Q: The target is a transcriptional regulator from Cupriavidus, possibly a single domain of it.

Target sequence: MKLAEYLESTKTSQAAFAKGLGVSQGLVYQWIAGKRPVSAEQCPLIERLTDGAVTCEELNDKVDWAFVRGSGDRAAV

Starting minibinder: SLVRRFRRLFRKLKRRIRSGERTVEQARMQGLALIGYAAVRYRARGLFTPEMKERLKRMMERELAEAQ

The two are predicted to dock like this:
């Protein structure tokens, strides 16, 4: 699901979401407004914070996530 | 070790640059994504300090620079 839809469905403010990630509310606003792409480093954190409801693929389409998921999971295991 | 595993991953990204499969910027984004995954996996266990993150980023940039 999109990040904006997630925040609406869970009744989570942008400020509360930003606090959970350790980023500014302004950055969250820019992501949702489409003014700034979510950085590759932040995508896995958002996916985990949303328990998979918002995926890395939905947040950033410039990264080959199939490679990252296959390689990152193997390195972690 | 975590460092050895990431060095292997970053060398794989270097090879993808040299083969023409990825640009340096695309490879950097993938390396940062891998670091983000490690931060998620190891944060609760205290194994992923800010110092470790910075070390991995420096290692990534060294490997990617060698591909150019």
């Amino acid at each position: 699901m999109k990040l904006a839809e997630y925040l609406e469905s869970t009744k989570t403010s942008q400020a509360a979401f930003a606090k959970g990630l350790g980023v500014s509310q302004g950055l969250v606003y820019q992501w949702i407004a489409g003014k700034r792409p979510v950085s590759a480093e932040q995508c896995p954190l958002i996916e985990r914070l949303t328990d998979g409801a918002v995926t890395c693929e939905e947040l950033n389409d410039k990264v080959d996530w199939a490679f990252v998921r296959g390689s990152g999971d193997r390195a972690a295991v | 070790s975590l460092v050895r595993r990431f060095r292997r991953l970053f060398r794989k990204l270097k090879r993808r640059i040299r083969s023409g499969e990825r640009t340096v910027e695309q490879a950097r984004m993938q390396g940062l994504a891998l670091i983000g995954y490690a931060a998620v996996r190891y944060r609760a266990r205290g194994l992923f300090t800010p110092e470790m993150k910075e070390r991995l980023k420096r290692m990534m940039e060294r490997e990617l620079a060698e591909a150019q």

All structures and binding outcomes here are predictions, not measurements.

The first candidate is R16K, in the binder's first helix, where Arg16 rests against target Phe67. What happens?

A: The prediction is about level, so the starting design remains the parent. Lys16 finds no steady contact, and binder Leu34 loses target Ser71, suggesting that neither original contact is essential.

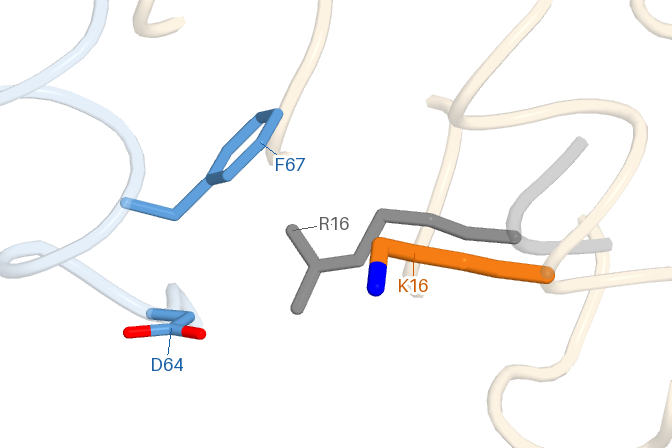
R16K near target Asp64 and Phe67, with the old side chain gray, the new one orange and target residues blue. The close-ups each come from a single predicted structure, whose polar contacts are dashed; only those that persist from model to model count as bonds in the text.

Q: What about Q30N? Gln30, in the binder's second helix, lies against target Asp64.

A: It comes out ahead in the prediction and becomes the parent. Asn30 hydrogen-bonds to the backbone of target Asp64 and contacts Phe67. One carbon shorter, it probably holds its amide at a better distance from that backbone.

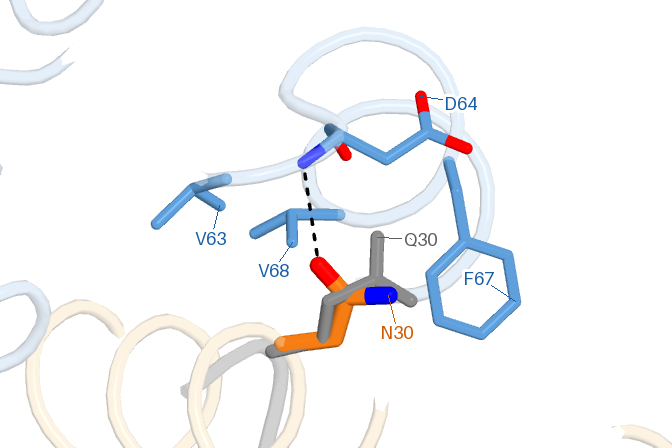
Q30N with target Val63, Asp64, Phe67 and Val68.

Q: In the third helix, binder Lys57 forms a salt bridge with target Glu41. How does K57M fare?

A: It ties in silico and is not kept. Uncharged Met57 has no steady partner, and binder Lys53 also loses its bridge to target Glu41. A new bridge from binder Arg16 to target Asp64 may compensate.

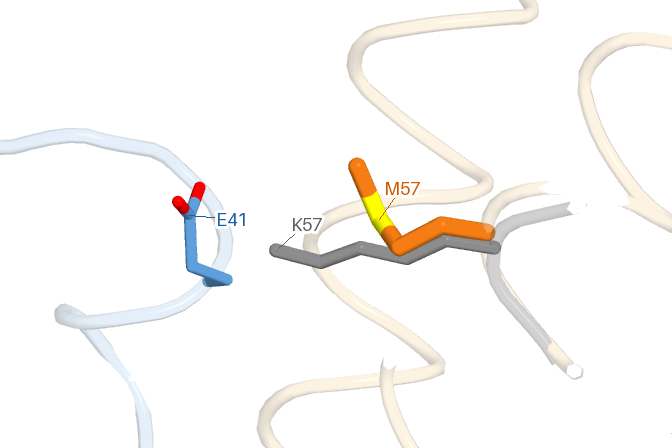
K57M beside target Glu41.

Q: And R16K on this parent, where Arg16 still touches target Phe67?

A: The prediction hardly moves, and the parent stays. Lys16 retains the contact, while binder Met29 loses target Lys62. Either long side chain seems acceptable beside the ring.

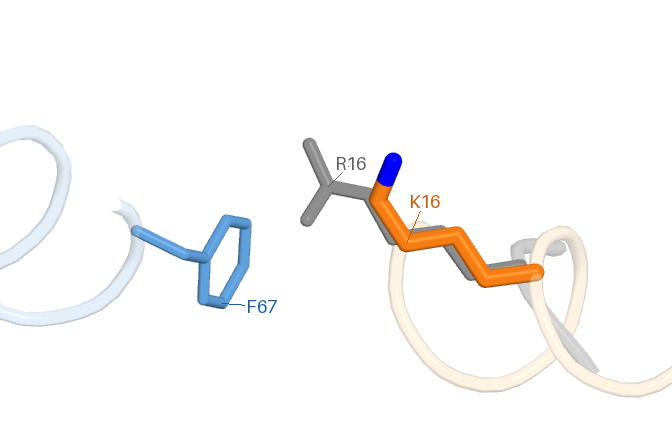
R16K beside target Phe67.

Q: Binder Arg5, in the first helix, touches target Ala75 and hydrogen-bonds to its backbone. What does R5L do?

A: It performs like the parent in silico and is set aside. Leu5 keeps the contact without the hydrogen bond, so that bond looks dispensable.

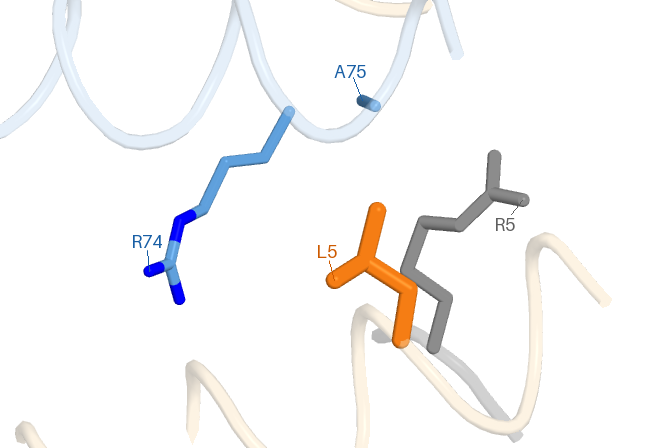
R5L with target Arg74 and Ala75.

Q: Next is Y37L, in the second helix. Tyr37 contacts target Pro44, Trp65 and Val68 and hydrogen-bonds to Arg69.

A: This candidate outperforms the parent in silico and replaces it. Leu37 sits against target Pro44 and Gly72, and binder Arg41 gains a salt bridge with target Asp73. Despite the lost contacts, a smaller nonpolar side chain may let the helix settle more comfortably.

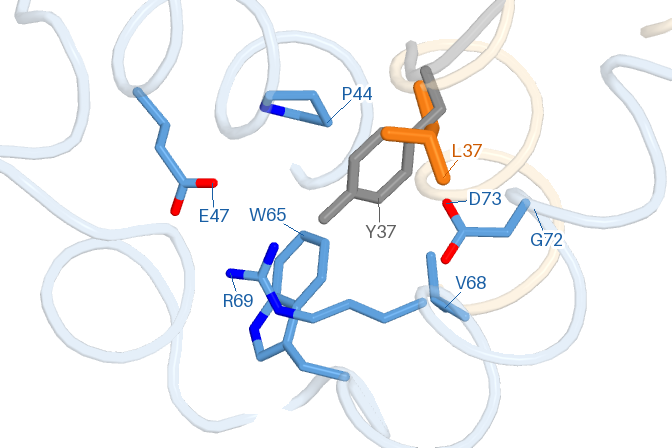
Y37L among target Pro44, Trp65, Val68, Arg69, Gly72 and Asp73.

Q: What if K12R, V40E and R43L come together? Lys12, in the first helix, touches target Phe67 near the like-charged Arg74. In the second, Val40 contacts target Pro44, Leu45 and Arg48, and Arg43 grazes Leu45.

A: The combination comes out behind in the prediction and is dropped. Arg12 keeps target Phe67, Glu40 keeps valine's contacts and adds a salt bridge to target Arg48, and Leu43 has no steady partner. Binder Leu9 loses target Ser71, and binder Arg41 its packing against target Ala76. Placing a charge against nonpolar residues may cost more than the bridge repays, but no mutation is isolated.

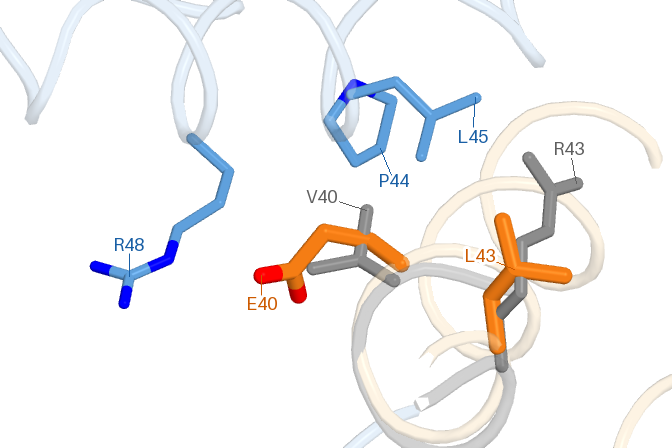
V40E and R43L with target Pro44, Leu45 and Arg48.

Q: How about N30Q, M52L and K53V? Asn30 bonds to target Asp64's backbone and touches Phe67. In the third helix, Met52 has no steady contact and Lys53 pairs with target Glu41.

A: Together they underperform in silico, so the parent stands. Gln30 keeps target Phe67 but loses the hydrogen bond, Leu52 stays unengaged, and Val53 only brushes target Glu41. Binder Ala33 also loses target Val63. Reversing the helpful Q30N is a plausible cause, though the other mutations may contribute.

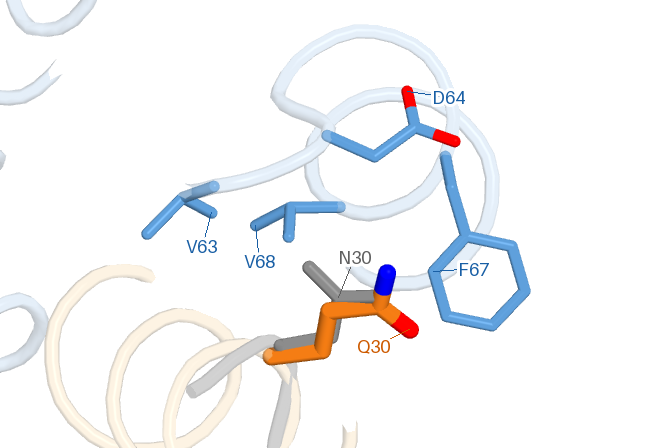
N30Q with target Val63, Asp64, Phe67 and Val68.

Q: Now F6M, M29Q and A44P. Phe6, in the first helix, skims target Ala75. In the second, Met29 contacts target Lys62 and Val63, while Ala44 has no steady partner.

A: The prediction puts this candidate ahead, and all three mutations carry forward. Gln29 keeps only target Lys62, and neither Met6 nor Pro44 engages the target steadily. Binder Leu9 gains target Ala75 and binder Arg43 gains target Leu45, while binder Arg41 loses its bridge to target Asp73. The contacts offer no clear explanation, and no single mutation can take the credit.

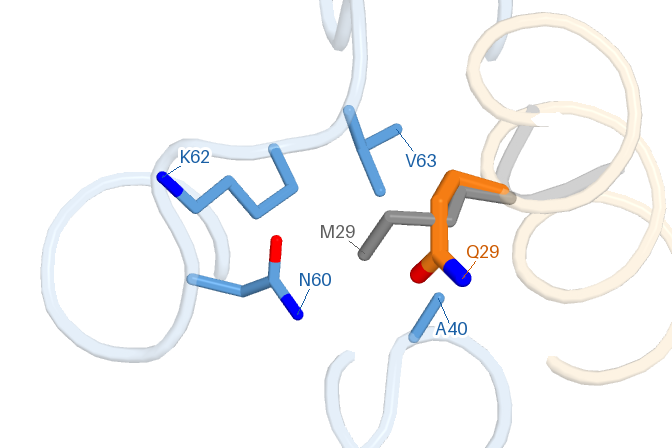
M29Q with target Ala40, Asn60, Lys62 and Val63.

Q: Binder Lys12 still touches target Phe67, close to positively charged Arg74. What comes of K12L?

A: It draws level in silico, leaving the parent in place. Leu12 keeps the ring contact and removes the like-charge pairing, so any repulsion was probably mild.

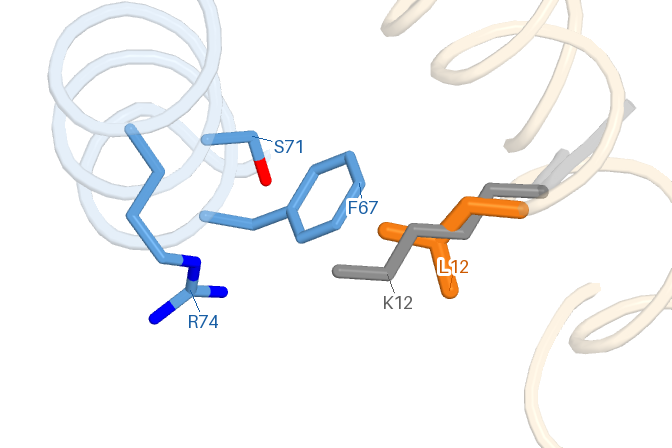
K12L with target Phe67, Ser71 and Arg74.

Q: And K57L, at the lysine that bridges to target Glu41?

A: There is no clear predicted change, and it is not adopted. Leu57 makes no steady contact, and binder Arg43 loses target Leu45. The bridge again appears optional.

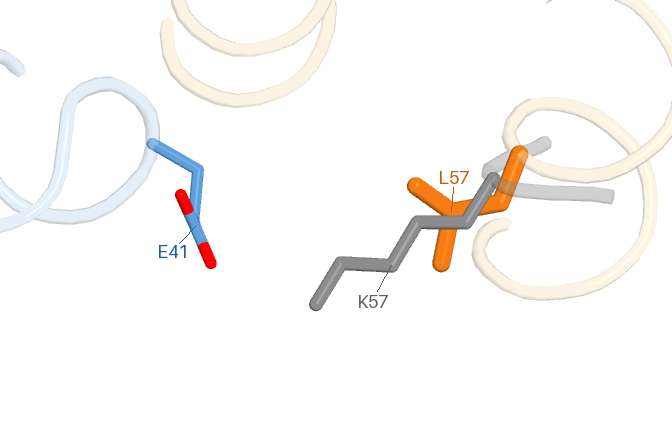
K57L beside target Glu41.

Q: Binder Leu32, in the second helix, lightly touches target Ala40 and Glu41. How does L32R do?

A: The prediction is a tie, so Leu32 stays. Arg32 forms a salt bridge with target Glu41, but binder Lys57 loses its own, and binder Leu9 loses target Ala75. One bridge seems simply to replace another.

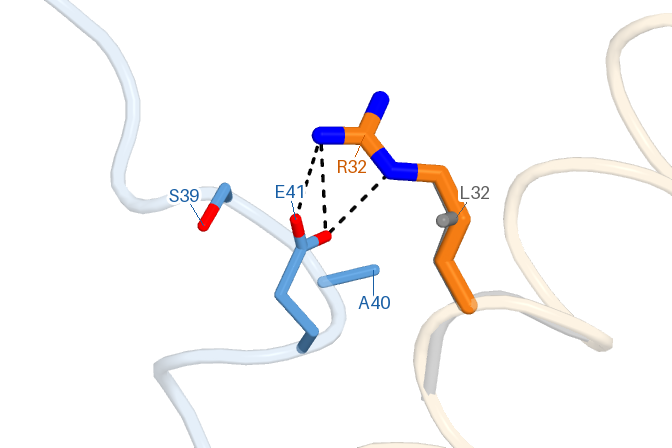
L32R with target Ser39, Ala40 and Glu41.

Q: What about K53L? In this parent, Lys53 only grazes target Glu41.

A: It comes out neither ahead nor behind in the prediction and is left out. Leu53 has no steady partner, while binder Asn30 picks up target Val68. The lysine probably had little to give up.

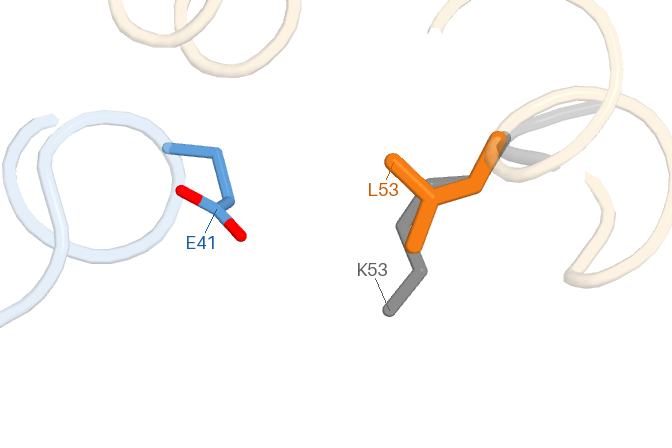
K53L beside target Glu41.

Q: Binder Gly36, in the second helix, makes glancing contact with target Glu41, Pro44 and Leu45. What does G36D do?

A: It comes out far behind in the prediction and is discarded. No reliable bound arrangement emerges, so its contacts are unknown. Aspartate likely crowds a space suited to glycine while bringing negative charge near target Glu41.

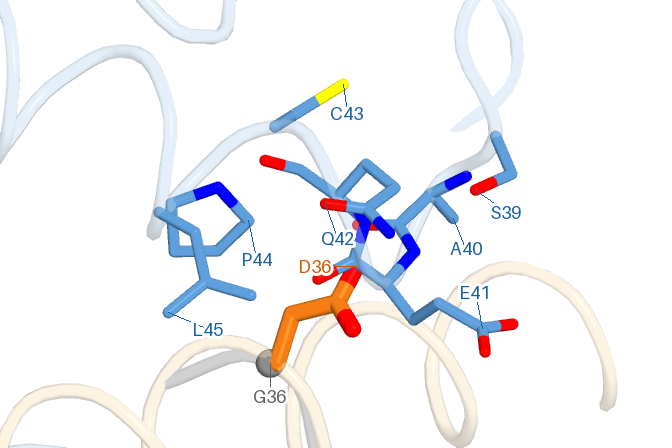
G36D overlaid on the parent's pose, with target Glu41, Pro44, Leu45 and neighbors.

Q: How does K57N compare with Lys57 and its bridge to target Glu41?

A: The two perform alike in silico, and the parent continues. Asn57 has no steady contact; binder Ile35 gains target Glu41, and binder Arg43 loses target Leu45. With methionine, leucine and asparagine all tolerated, this position seems undemanding.

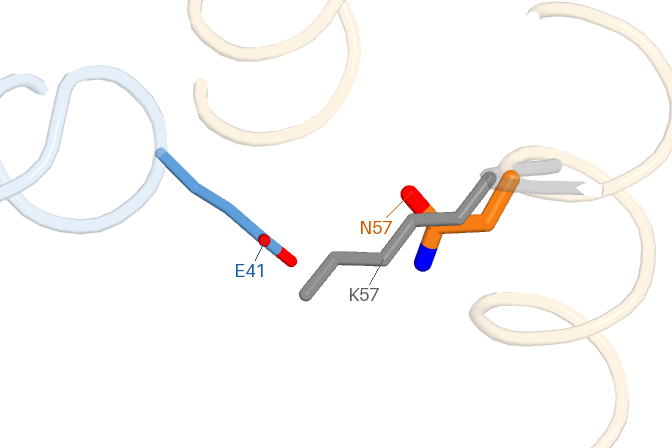
K57N beside target Glu41.

Q: Binder Arg41, in the second helix, lies against target Ala76 and hydrogen-bonds to its backbone. What follows from R41Q?

A: The predicted result is much the same, so arginine stays. Gln41 merely brushes target Ala76 and Val77, and binder Arg43 loses target Leu45. Holding the target's chain end apparently adds little.

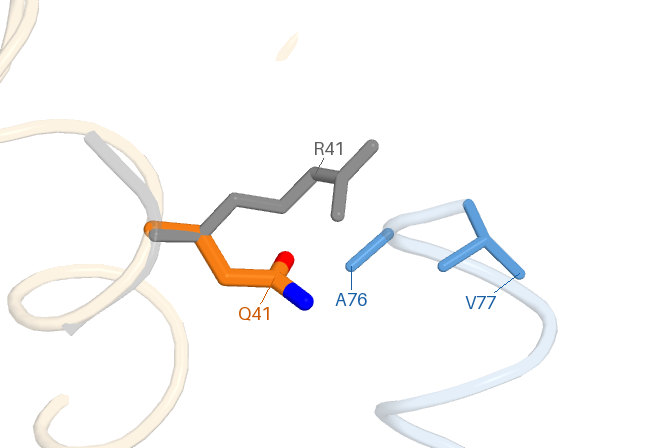
R41Q with target Ala76 and Val77.

Q: Consider R5Y, A33E and R43V together. Arg5 touches target Ala75; Ala33, in the second helix, nestles against target Val63, Trp65 and Val68; and Arg43 contacts target Leu45.

A: This candidate underperforms badly in silico and is dropped. The model cannot place it with confidence. Forcing a larger, charged glutamate into alanine's nonpolar niche is a likely cause, though the mutations are not separated.

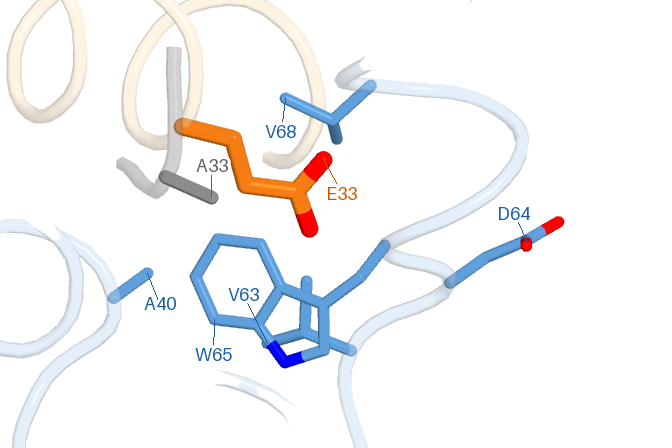
A33E among target Ala40, Val63, Asp64, Trp65 and Val68.

Q: Which design is best overall?

A: The one carrying F6M, M29Q, Q30N, Y37L and A44P. It comes out far ahead of the start in the prediction, with a confidently modelled interface.

Its sequence: SLVRRMRRLFRKLKRRIRSGERTVEQARQNGLALIGLAAVRYRPRGLFTPEMKERLKRMMERELAEAQ

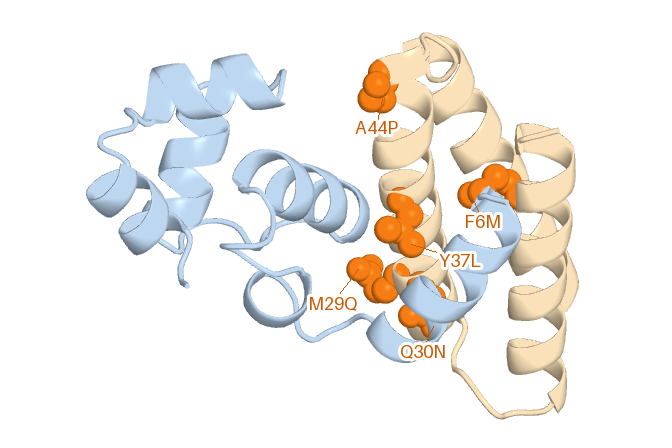
The whole final complex, target pale blue and binder pale orange, with side chains that differ from the start as orange spheres.

Q: What does this target want from a binder?

A: The predictions favor a closely fitting second helix with compact side chains. The clearest preferences are binder Asn30, bonding to target Asp64's backbone, and binder Leu37 in place of tyrosine, beside target Gly72. Glycine looks best kept at binder position 36. Less certainly, they favor small, nonpolar Ala33 against target Val63, Trp65 and Val68, and Val40 against target Pro44, Leu45 and Arg48.

In the binder's first helix, Lys12, Leu13 and Arg16 cover target Phe67, and Leu9 meets target Ser71 and Ala75. Positions 12 and 16 each tolerate another side chain with a sizable hydrocarbon portion. Salt bridges to target Glu41 and hydrogen bonds to its chain end appear optional.

The predictions argue against aspartate at binder position 36 and, with evidence only from combined mutations, glutamate at 33 or 40. Overall, they favor snug fit over added charge.